# Minibinder variants against a bacterial CinA domain

The target was a bacterial CinA C-terminal domain-containing protein.

Target sequence: MYLDKIEILKEELHLLLIESDYKISFAESCTGGLVQKSITDISGSSSYFEGGFVTYSNRIKHKILGVSMDTLDNHGAVSSQCALEMALGVNRITDANIAVSITGIAGPTGGTVSKPVGTVWFGFYLGGNISTEKRVFKGDRLEVRNQSLLFVLDELIKFIKKGE

Starting binder: MSKVVAFDHAGLRVEAVIYIAAGHYIATARIFDADGEEVMEILLIAGKRGPVRIVAADSDDRELVNEIADRLKAHVRAFRRANQ

Computed backbone of the complex, before any changes:
């Protein structure tokens, strides 16, 4: 189900990006590289894809992306604050004018009462504006990752179409 | 470098930390009721210049959010001035 829609949205996003001046970058955690792999699956994506990071540990989120240790200690990696700082971090490093961060709990373990398995925070740096979004996806580890990818693709398409 | 800010508003306790990350000034606020239960969070951001903006608030009470945010924005601007 998700895979068919993902392939459709990947192609749509590619066509939008190739016709734009946008450069994109990603800071992934729970998705493990799935998002930027999906972006680069399409030939020609190097014209708009700057680069990205998979920052799995808190130490690397801090060291590479500049996520504050206070954020990680007080709010955790799966938080609005961490997603915000990850997106700002990758934007700062790559100079891409679209930067997306993904941090969450894909499962099957790692959930808590306040942050159940499937909780994913997104940071969206879109043309100079920053926002964060939370979703709590149902399903197993792969389903959480694929739904995260689908959400990112859909949000980027909406953003680019709105600015046309 | 960080600054802790605390004040009361509309019978709620507001506790916030203002800090610098990734070249931005960020404020994270937790709002507690009289029983000490966290009832709201507000996240603010500012660049080196320009307005302080609300990034996220988990409350439908927009007037209350804006009232608390307006007080927090003053603190963020002061922190920015002191750290530039």
């Amino acid at each position: 189900m998700y895979l068919d829609k993902i392939e459709i949205l990947k192609e749509e996003l590619h066509l939008l990006l190739i016709e734009s001046d946008y450069k994109i970058s990603f800071a992934e955690s729970c998705t493990g590289g799935l998002v930027q792999k999906s972006i680069t699956d399409i030939s020609g994506s190097s014209s708009y894809f700057e680069g990205g990071f998979v920052t799995y540990s808190n130490r690397i989120k801090h060291k590479i992306l500049g996520v504050s240790m206070d954020t990680l200690d007080n709010h955790g990696a799966v938080s609005s604050q961490c997603a915000l700082e990850m997106a700002l971090g990758v934007n700062r490093i790559t100079d891409a004018n679209i930067a997306v961060s993904i941090t969450g709990i894909a499962g099957p373990t790692g959930g808590t009462v306040s942050k159940p398995v499937g909780t994913v925070w997104f940071g969206f740096y879109l043309g100079g504006n920053i926002s964060t979004e939370k979703r709590v996806f149902k399903g197993d580890r792969l389903e959480v990752r694929n739904q995260s990818l689908l959400f990112v693709l859909d949000e980027l398409i909406k953003f680019i179409k709105k600015g046309e | 470098m960080s600054k802790v800010v605390a004040f009361d508003h509309a019978g709620l306790r507001v506790e916030a930390v203002i800090y610098i990350a990734a070249g931005h000034y960020i404020a994270t606020a937790r709002i507690f009721d009289a029983d000490g239960e966290e009832v709201m969070e507000i996240l603010l951001i500012a660049g080196k210049r320009g307005p302080v903006r609300i990034v996220a608030a988990d409350s439908d009470d927009r007037e209350l959010v804006n009232e608390i945010a307006d007080r927090l924005k003053a603190h963020v601007r002061a922190f920015r001035r002191a750290n530039q």

All structures and binding effects were computed, not measured, and may be mistaken.

## Strand 2 and the adjoining loop

The first candidate carried Tyr19→Arg in binder strand 2, and its predicted affinity was lower than that of the starting design, which remained the template (the best design so far). Tyr19 had packed against target Ser68 and Glu85 and hydrogen-bonded to Thr71 and Glu85. Although arginine could in principle pair with that glutamate, no reliable binding pose emerged.

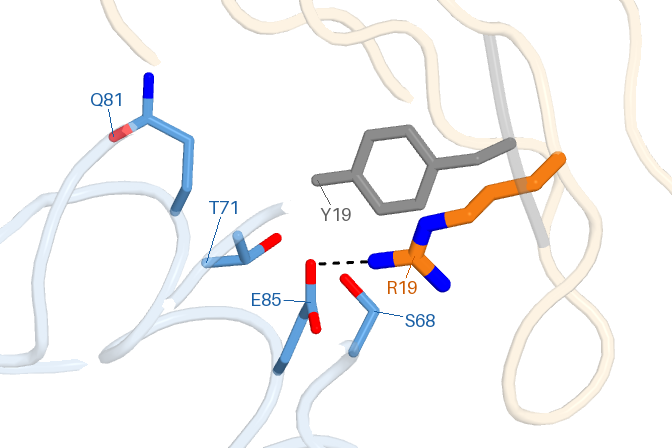
Tyr19→Arg, with the old side chain in gray, the new one in orange and target Ser68, Thr71, Gln81 and Glu85 in blue. Here and below, any dashes link polar atoms that lie close in one sampled model; the text counts only contacts that most of the models share.

With Gly23→Ile, in the loop after strand 2, the modelled interface deteriorated sharply. Gly23 had only grazed target Arg92, yet the mutant could not be placed with confidence. The loop may need a backbone shape that glycine adopts easily and a β-branched residue resists.

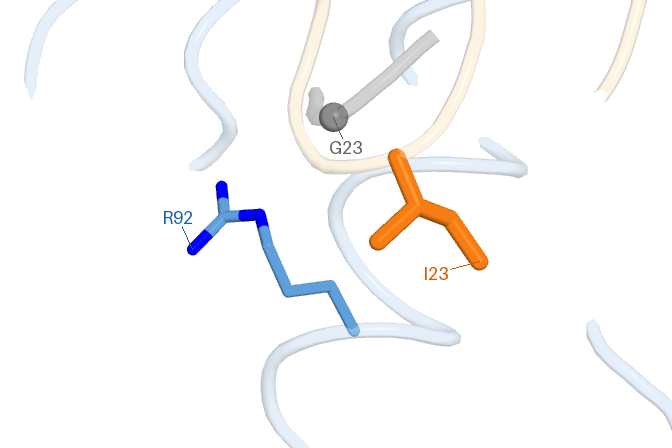
Gly23→Ile beside target Arg92.

## Contacts across the sheet

Combining Glu41→Asp in strand 4 with Arg53→Trp in strand 5 weakened predicted binding. The original residues had made only marginal contact with target Gln81 and Ile130, respectively. These contacts did not explain why the pose became uncertain, and neither mutation could be singled out.

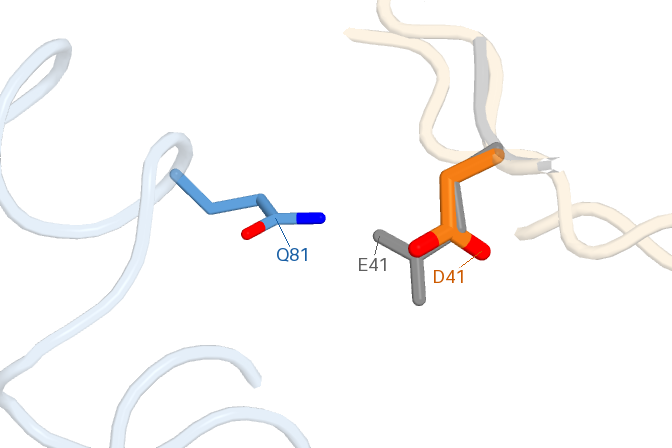
Glu41→Asp near target Gln81, with the variant laid onto the template's pose.

Ala21→His, in strand 2, greatly improved the modelled interface and was carried forward. Alanine had simply rested against target Glu85. Histidine packed against Gly66, Glu85 and Leu88 and hydrogen-bonded to the target backbone at Gly66 and Glu85, suggesting that its polar ring filled a site too large for a methyl group. Elsewhere, binder Glu41 gained a hydrogen bond to target His75, and binder Arg53 gained packing and a backbone hydrogen bond at target Ile130. Binder Arg30 lost its bond to the backbone of target Asn74.

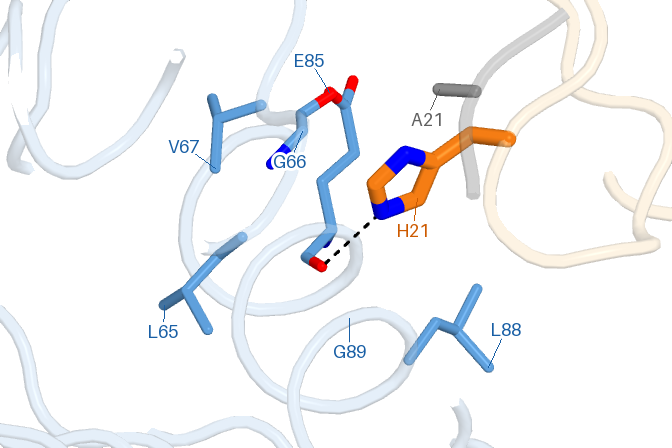
Ala21→His among target Gly66, Glu85, Leu88 and their neighbours.

## Around target Leu84 and Leu88

The next candidate paired Ala22→Gly in the loop with Ile45→Leu in strand 4, and predicted affinity was much lower. Ala22 had lain against target Leu88 and Arg92, and binder Ile45 against target Leu84 and Ile130. No dependable pose remained. A looser loop, a poorer hydrophobic fit or both could have been responsible.

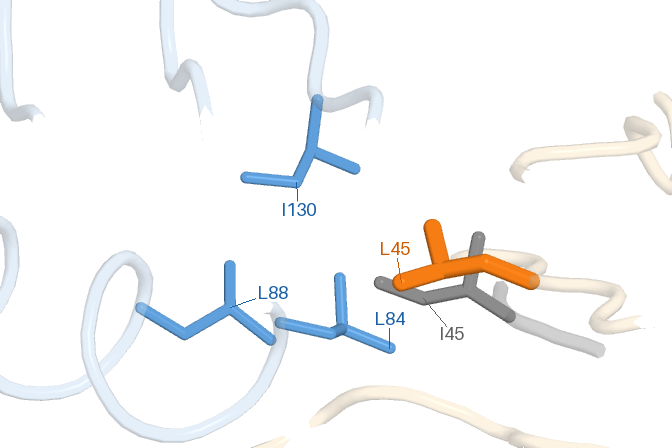
Ile45→Leu beside target Leu84, Leu88 and Ile130.

His21→Tyr together with Leu43→Ile was expected to hurt severely, and the binder's placement became uncertain. Tyrosine may have been too large to reproduce the histidine's bonds to the target backbone. In strand 4, isoleucine's branching may have disturbed the packing that leucine had made with target Ser80, Gln81 and Leu84.

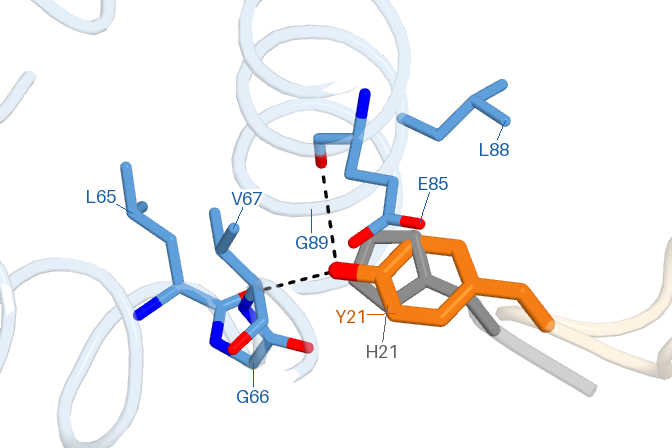
His21→Tyr among target Gly66, Glu85 and Leu88.

## Around target His75 and Ser80

Predicted binding was weaker with Arg30→Lys in strand 3 and Glu41→Tyr in strand 4. Lysine kept the arginine's contact with target His75 and added packing and a backbone hydrogen bond at Asn74. Tyrosine leaned on target Ser80 but gave up the glutamate's hydrogen bonds to His75 and Gln81, while binder Val55 lost contact with target Leu84. The losses plausibly outweighed the gains, although the mutations were not tested separately.

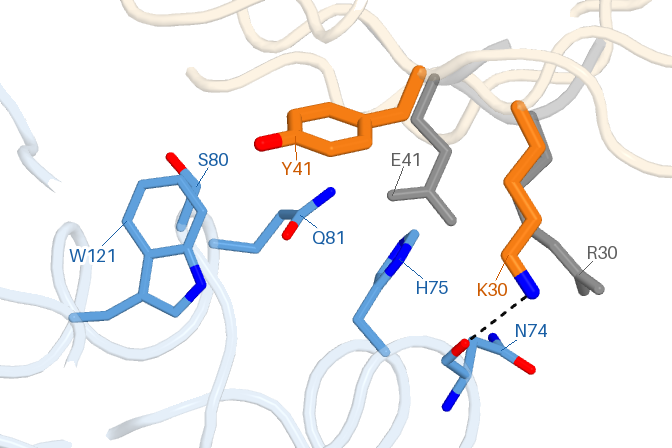
Glu41→Tyr and Arg30→Lys near target Asn74, His75, Ser80 and Gln81.

Ala56→Asp, in strand 5, gave a much higher predicted affinity, and this candidate became the template. Alanine had scarcely reached target Ser80 and Thr132, whereas aspartate packed against Ser80 and Trp121. A longer, polar side chain probably suited the serine hydroxyl and extended the contact surface. Binder Arg30 also gained packing with target Asn74, while binder Arg53 lost its packing with target Ile130.

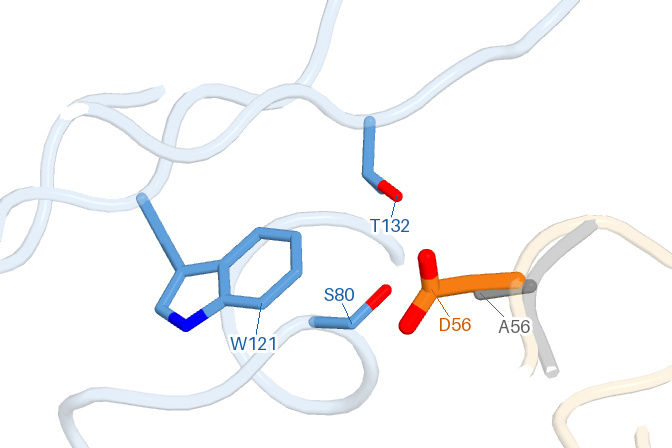
Ala56→Asp beside target Ser80, Trp121 and Thr132.

## Strands 1 and 2

When Ser2→Lys was combined with His21→Lys, the modelled interface deteriorated. Ser2, in strand 1, had lacked a steady partner, and Lys2 formed a salt bridge with target Asp70. Binder Asp56 also gained a hydrogen bond to target Ser80. Lys21, however, held only target Gly66 and lost Glu85 and Leu88, suggesting that a flexible chain was a poor substitute for the ring.

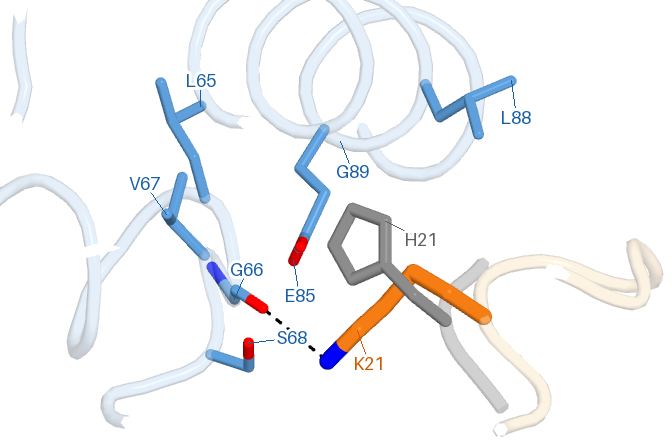
His21→Lys among target Gly66, Ser68, Glu85 and Leu88.

Tyr19→Glu lowered predicted affinity. Glutamate traded the tyrosine's contacts for a hydrogen bond to target Ser68 and brought a negative charge close to target Asp70. Repulsion probably outweighed both that bond and one gained between binder Asp56 and target Ser80.

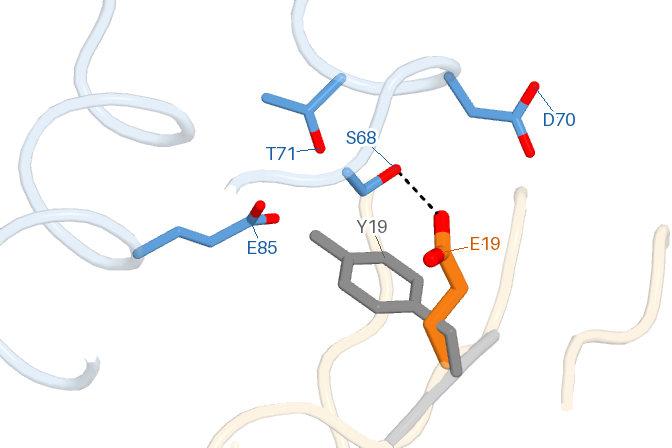
Tyr19→Glu near target Ser68, Asp70, Thr71 and Glu85.

Val4→Lys, in strand 1, left predicted binding essentially unchanged and was not retained. Neither side chain made a lasting contact with the target, so the added charge had no evident partner.

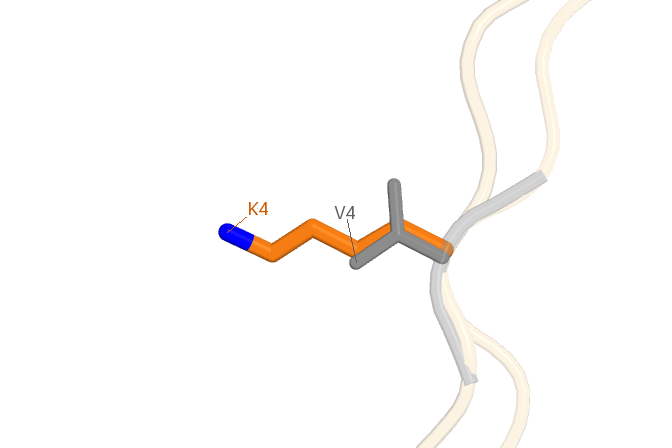
Val4→Lys, with no target residue close enough to be drawn.

With Tyr19→Thr, predicted affinity stayed about level, and the template kept its tyrosine. Threonine merely brushed target Ser68 and made no hydrogen bonds to Thr71 or Glu85, while binder Asp56 again bonded to target Ser80. The tyrosine's contacts thus appeared dispensable, implying that arginine and glutamate had introduced penalties of their own.

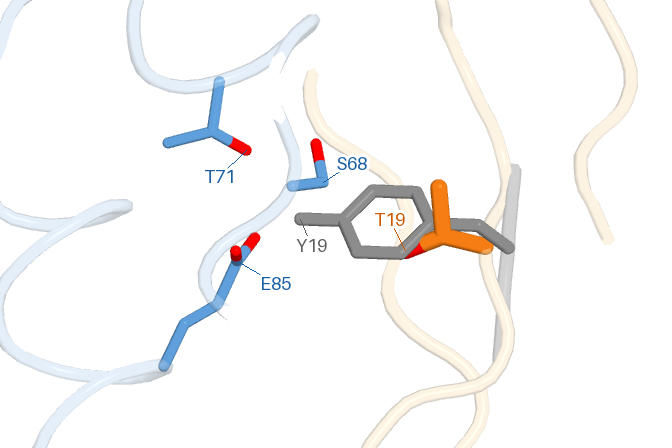
Tyr19→Thr beside target Ser68, Thr71 and Glu85.

## Strand 3 and its neighbours

Arg30→His was expected to hurt. Arginine had hydrogen-bonded to target Asn74 and packed against both Asn74 and His75, whereas histidine bonded to and packed against His75 alone. Losing Asn74 may have been the cost, even though binder Arg53 regained its packing with target Ile130.

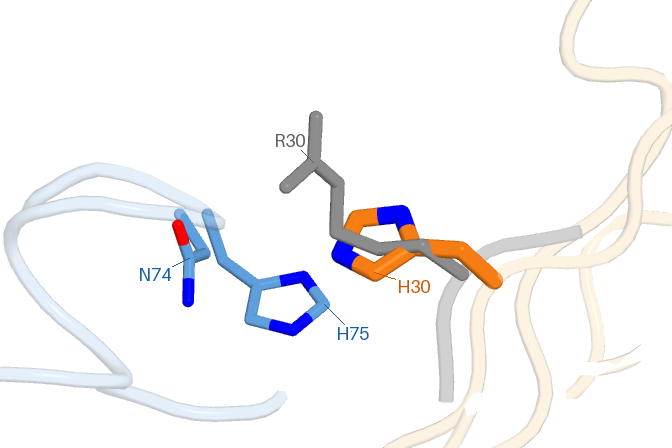
Arg30→His beside target Asn74 and His75.

A candidate with Tyr19→His and Ala29→Ser showed stronger predicted binding and became the template. His19 kept the packing against target Ser68 and the hydrogen bond to Glu85, but not the bond to Thr71. Binder Ser29, like the alanine before it, hardly touched target His75, and binder Ile26 gained contact with target Glu85. A compact polar ring may have fitted position 19 better, but the gain could not be assigned to either mutation alone.

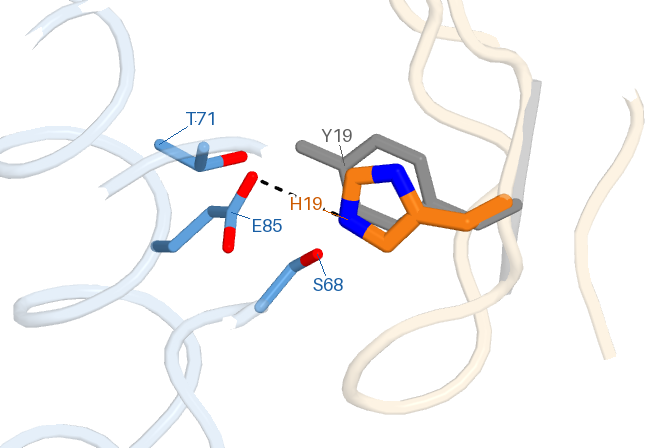
Tyr19→His beside target Ser68, Thr71 and Glu85.

After Thr28→Asp, in strand 3, the modelled interface deteriorated. Threonine had sat against target His75 and Gln81. Aspartate added a hydrogen bond to His75 but lost Gln81, and binder Arg30 lost its bond to target Asn74. Confining a carboxylate near target Glu85 may also have been unfavorable.

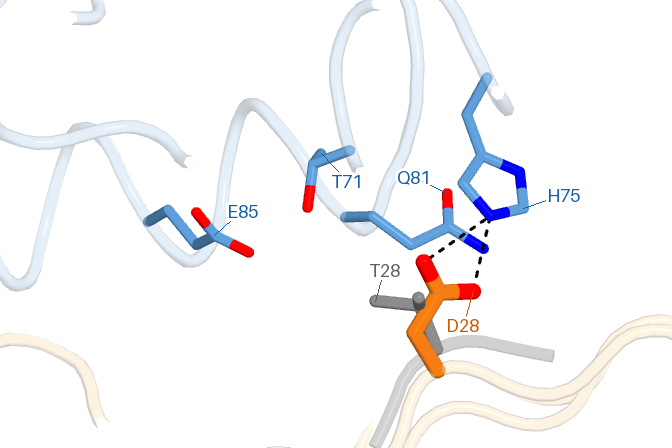
Thr28→Asp among target Thr71, His75, Gln81 and Glu85.

Ser2→Asn with Glu41→Asp made no appreciable difference to predicted affinity, and neither was kept. Asn2 hydrogen-bonded to target Asp70, which serine had only skimmed. The shorter Asp41 kept the bond to target Gln81 but no longer reached His75. The two effects may have cancelled, or both may have been small.

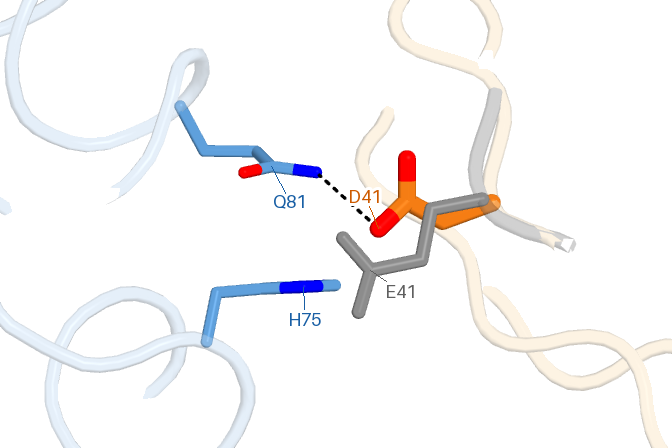
Glu41→Asp beside target His75 and Gln81.

Predicted binding held steady with Arg30→Asn, and the template was unchanged. Asparagine lost the arginine's packing against target Asn74 and His75 but hydrogen-bonded to the Asn74 backbone. Set beside the histidine result, this suggested that reaching Asn74 mattered more than length or positive charge.

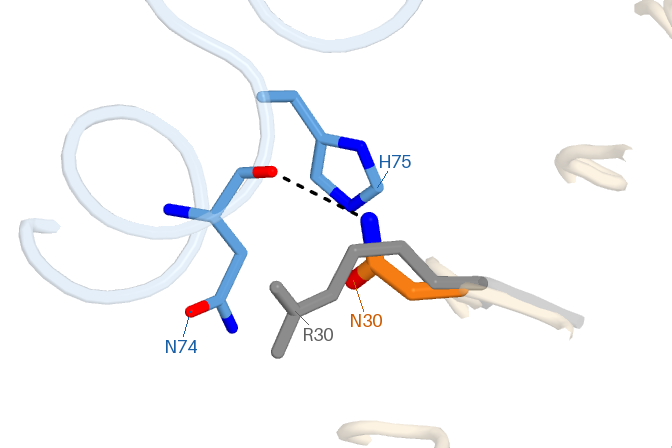
Arg30→Asn beside target Asn74 and His75.

## The whole interface

The best design carried Tyr19→His, Ala21→His, Ala29→Ser and Ala56→Asp. Its interface was modelled with confidence, and its predicted binding was much stronger than that of the starting binder.

Final binder: MSKVVAFDHAGLRVEAVIHIHAGHYIATSRIFDADGEEVMEILLIAGKRGPVRIVDADSDDRELVNEIADRLKAHVRAFRRANQ

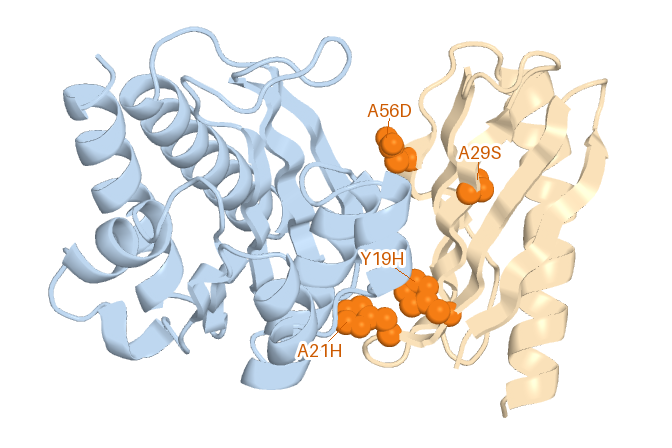
The final complex, with the target in pale blue, the binder in pale orange and side chains that differ from the start as orange spheres.

The predictions most clearly favored two binder residues: histidine at 21, bonding to the target backbone at Gly66 and Glu85, and aspartate at 56, against target Ser80 and Trp121. Binder Ile26, Leu43, Ile45 and Val55 formed a hydrophobic patch around target Leu84, while binder Ala22 and His24 covered target Leu88. At the other polar sites, the models favored a largely uncharged residue such as histidine at 19, threonine at 28, arginine or asparagine at 30 to reach target Asn74, and an acidic residue at 41 to bond with target Gln81.

The predictions disfavored arginine or glutamate at 19, isoleucine at 23, aspartate at 28 and histidine at 30. Replacing His21, placing tyrosine at 41 or tryptophan at 53, and making even conservative changes at 22, 43 or 45 also appeared risky, although that evidence came only from paired mutations.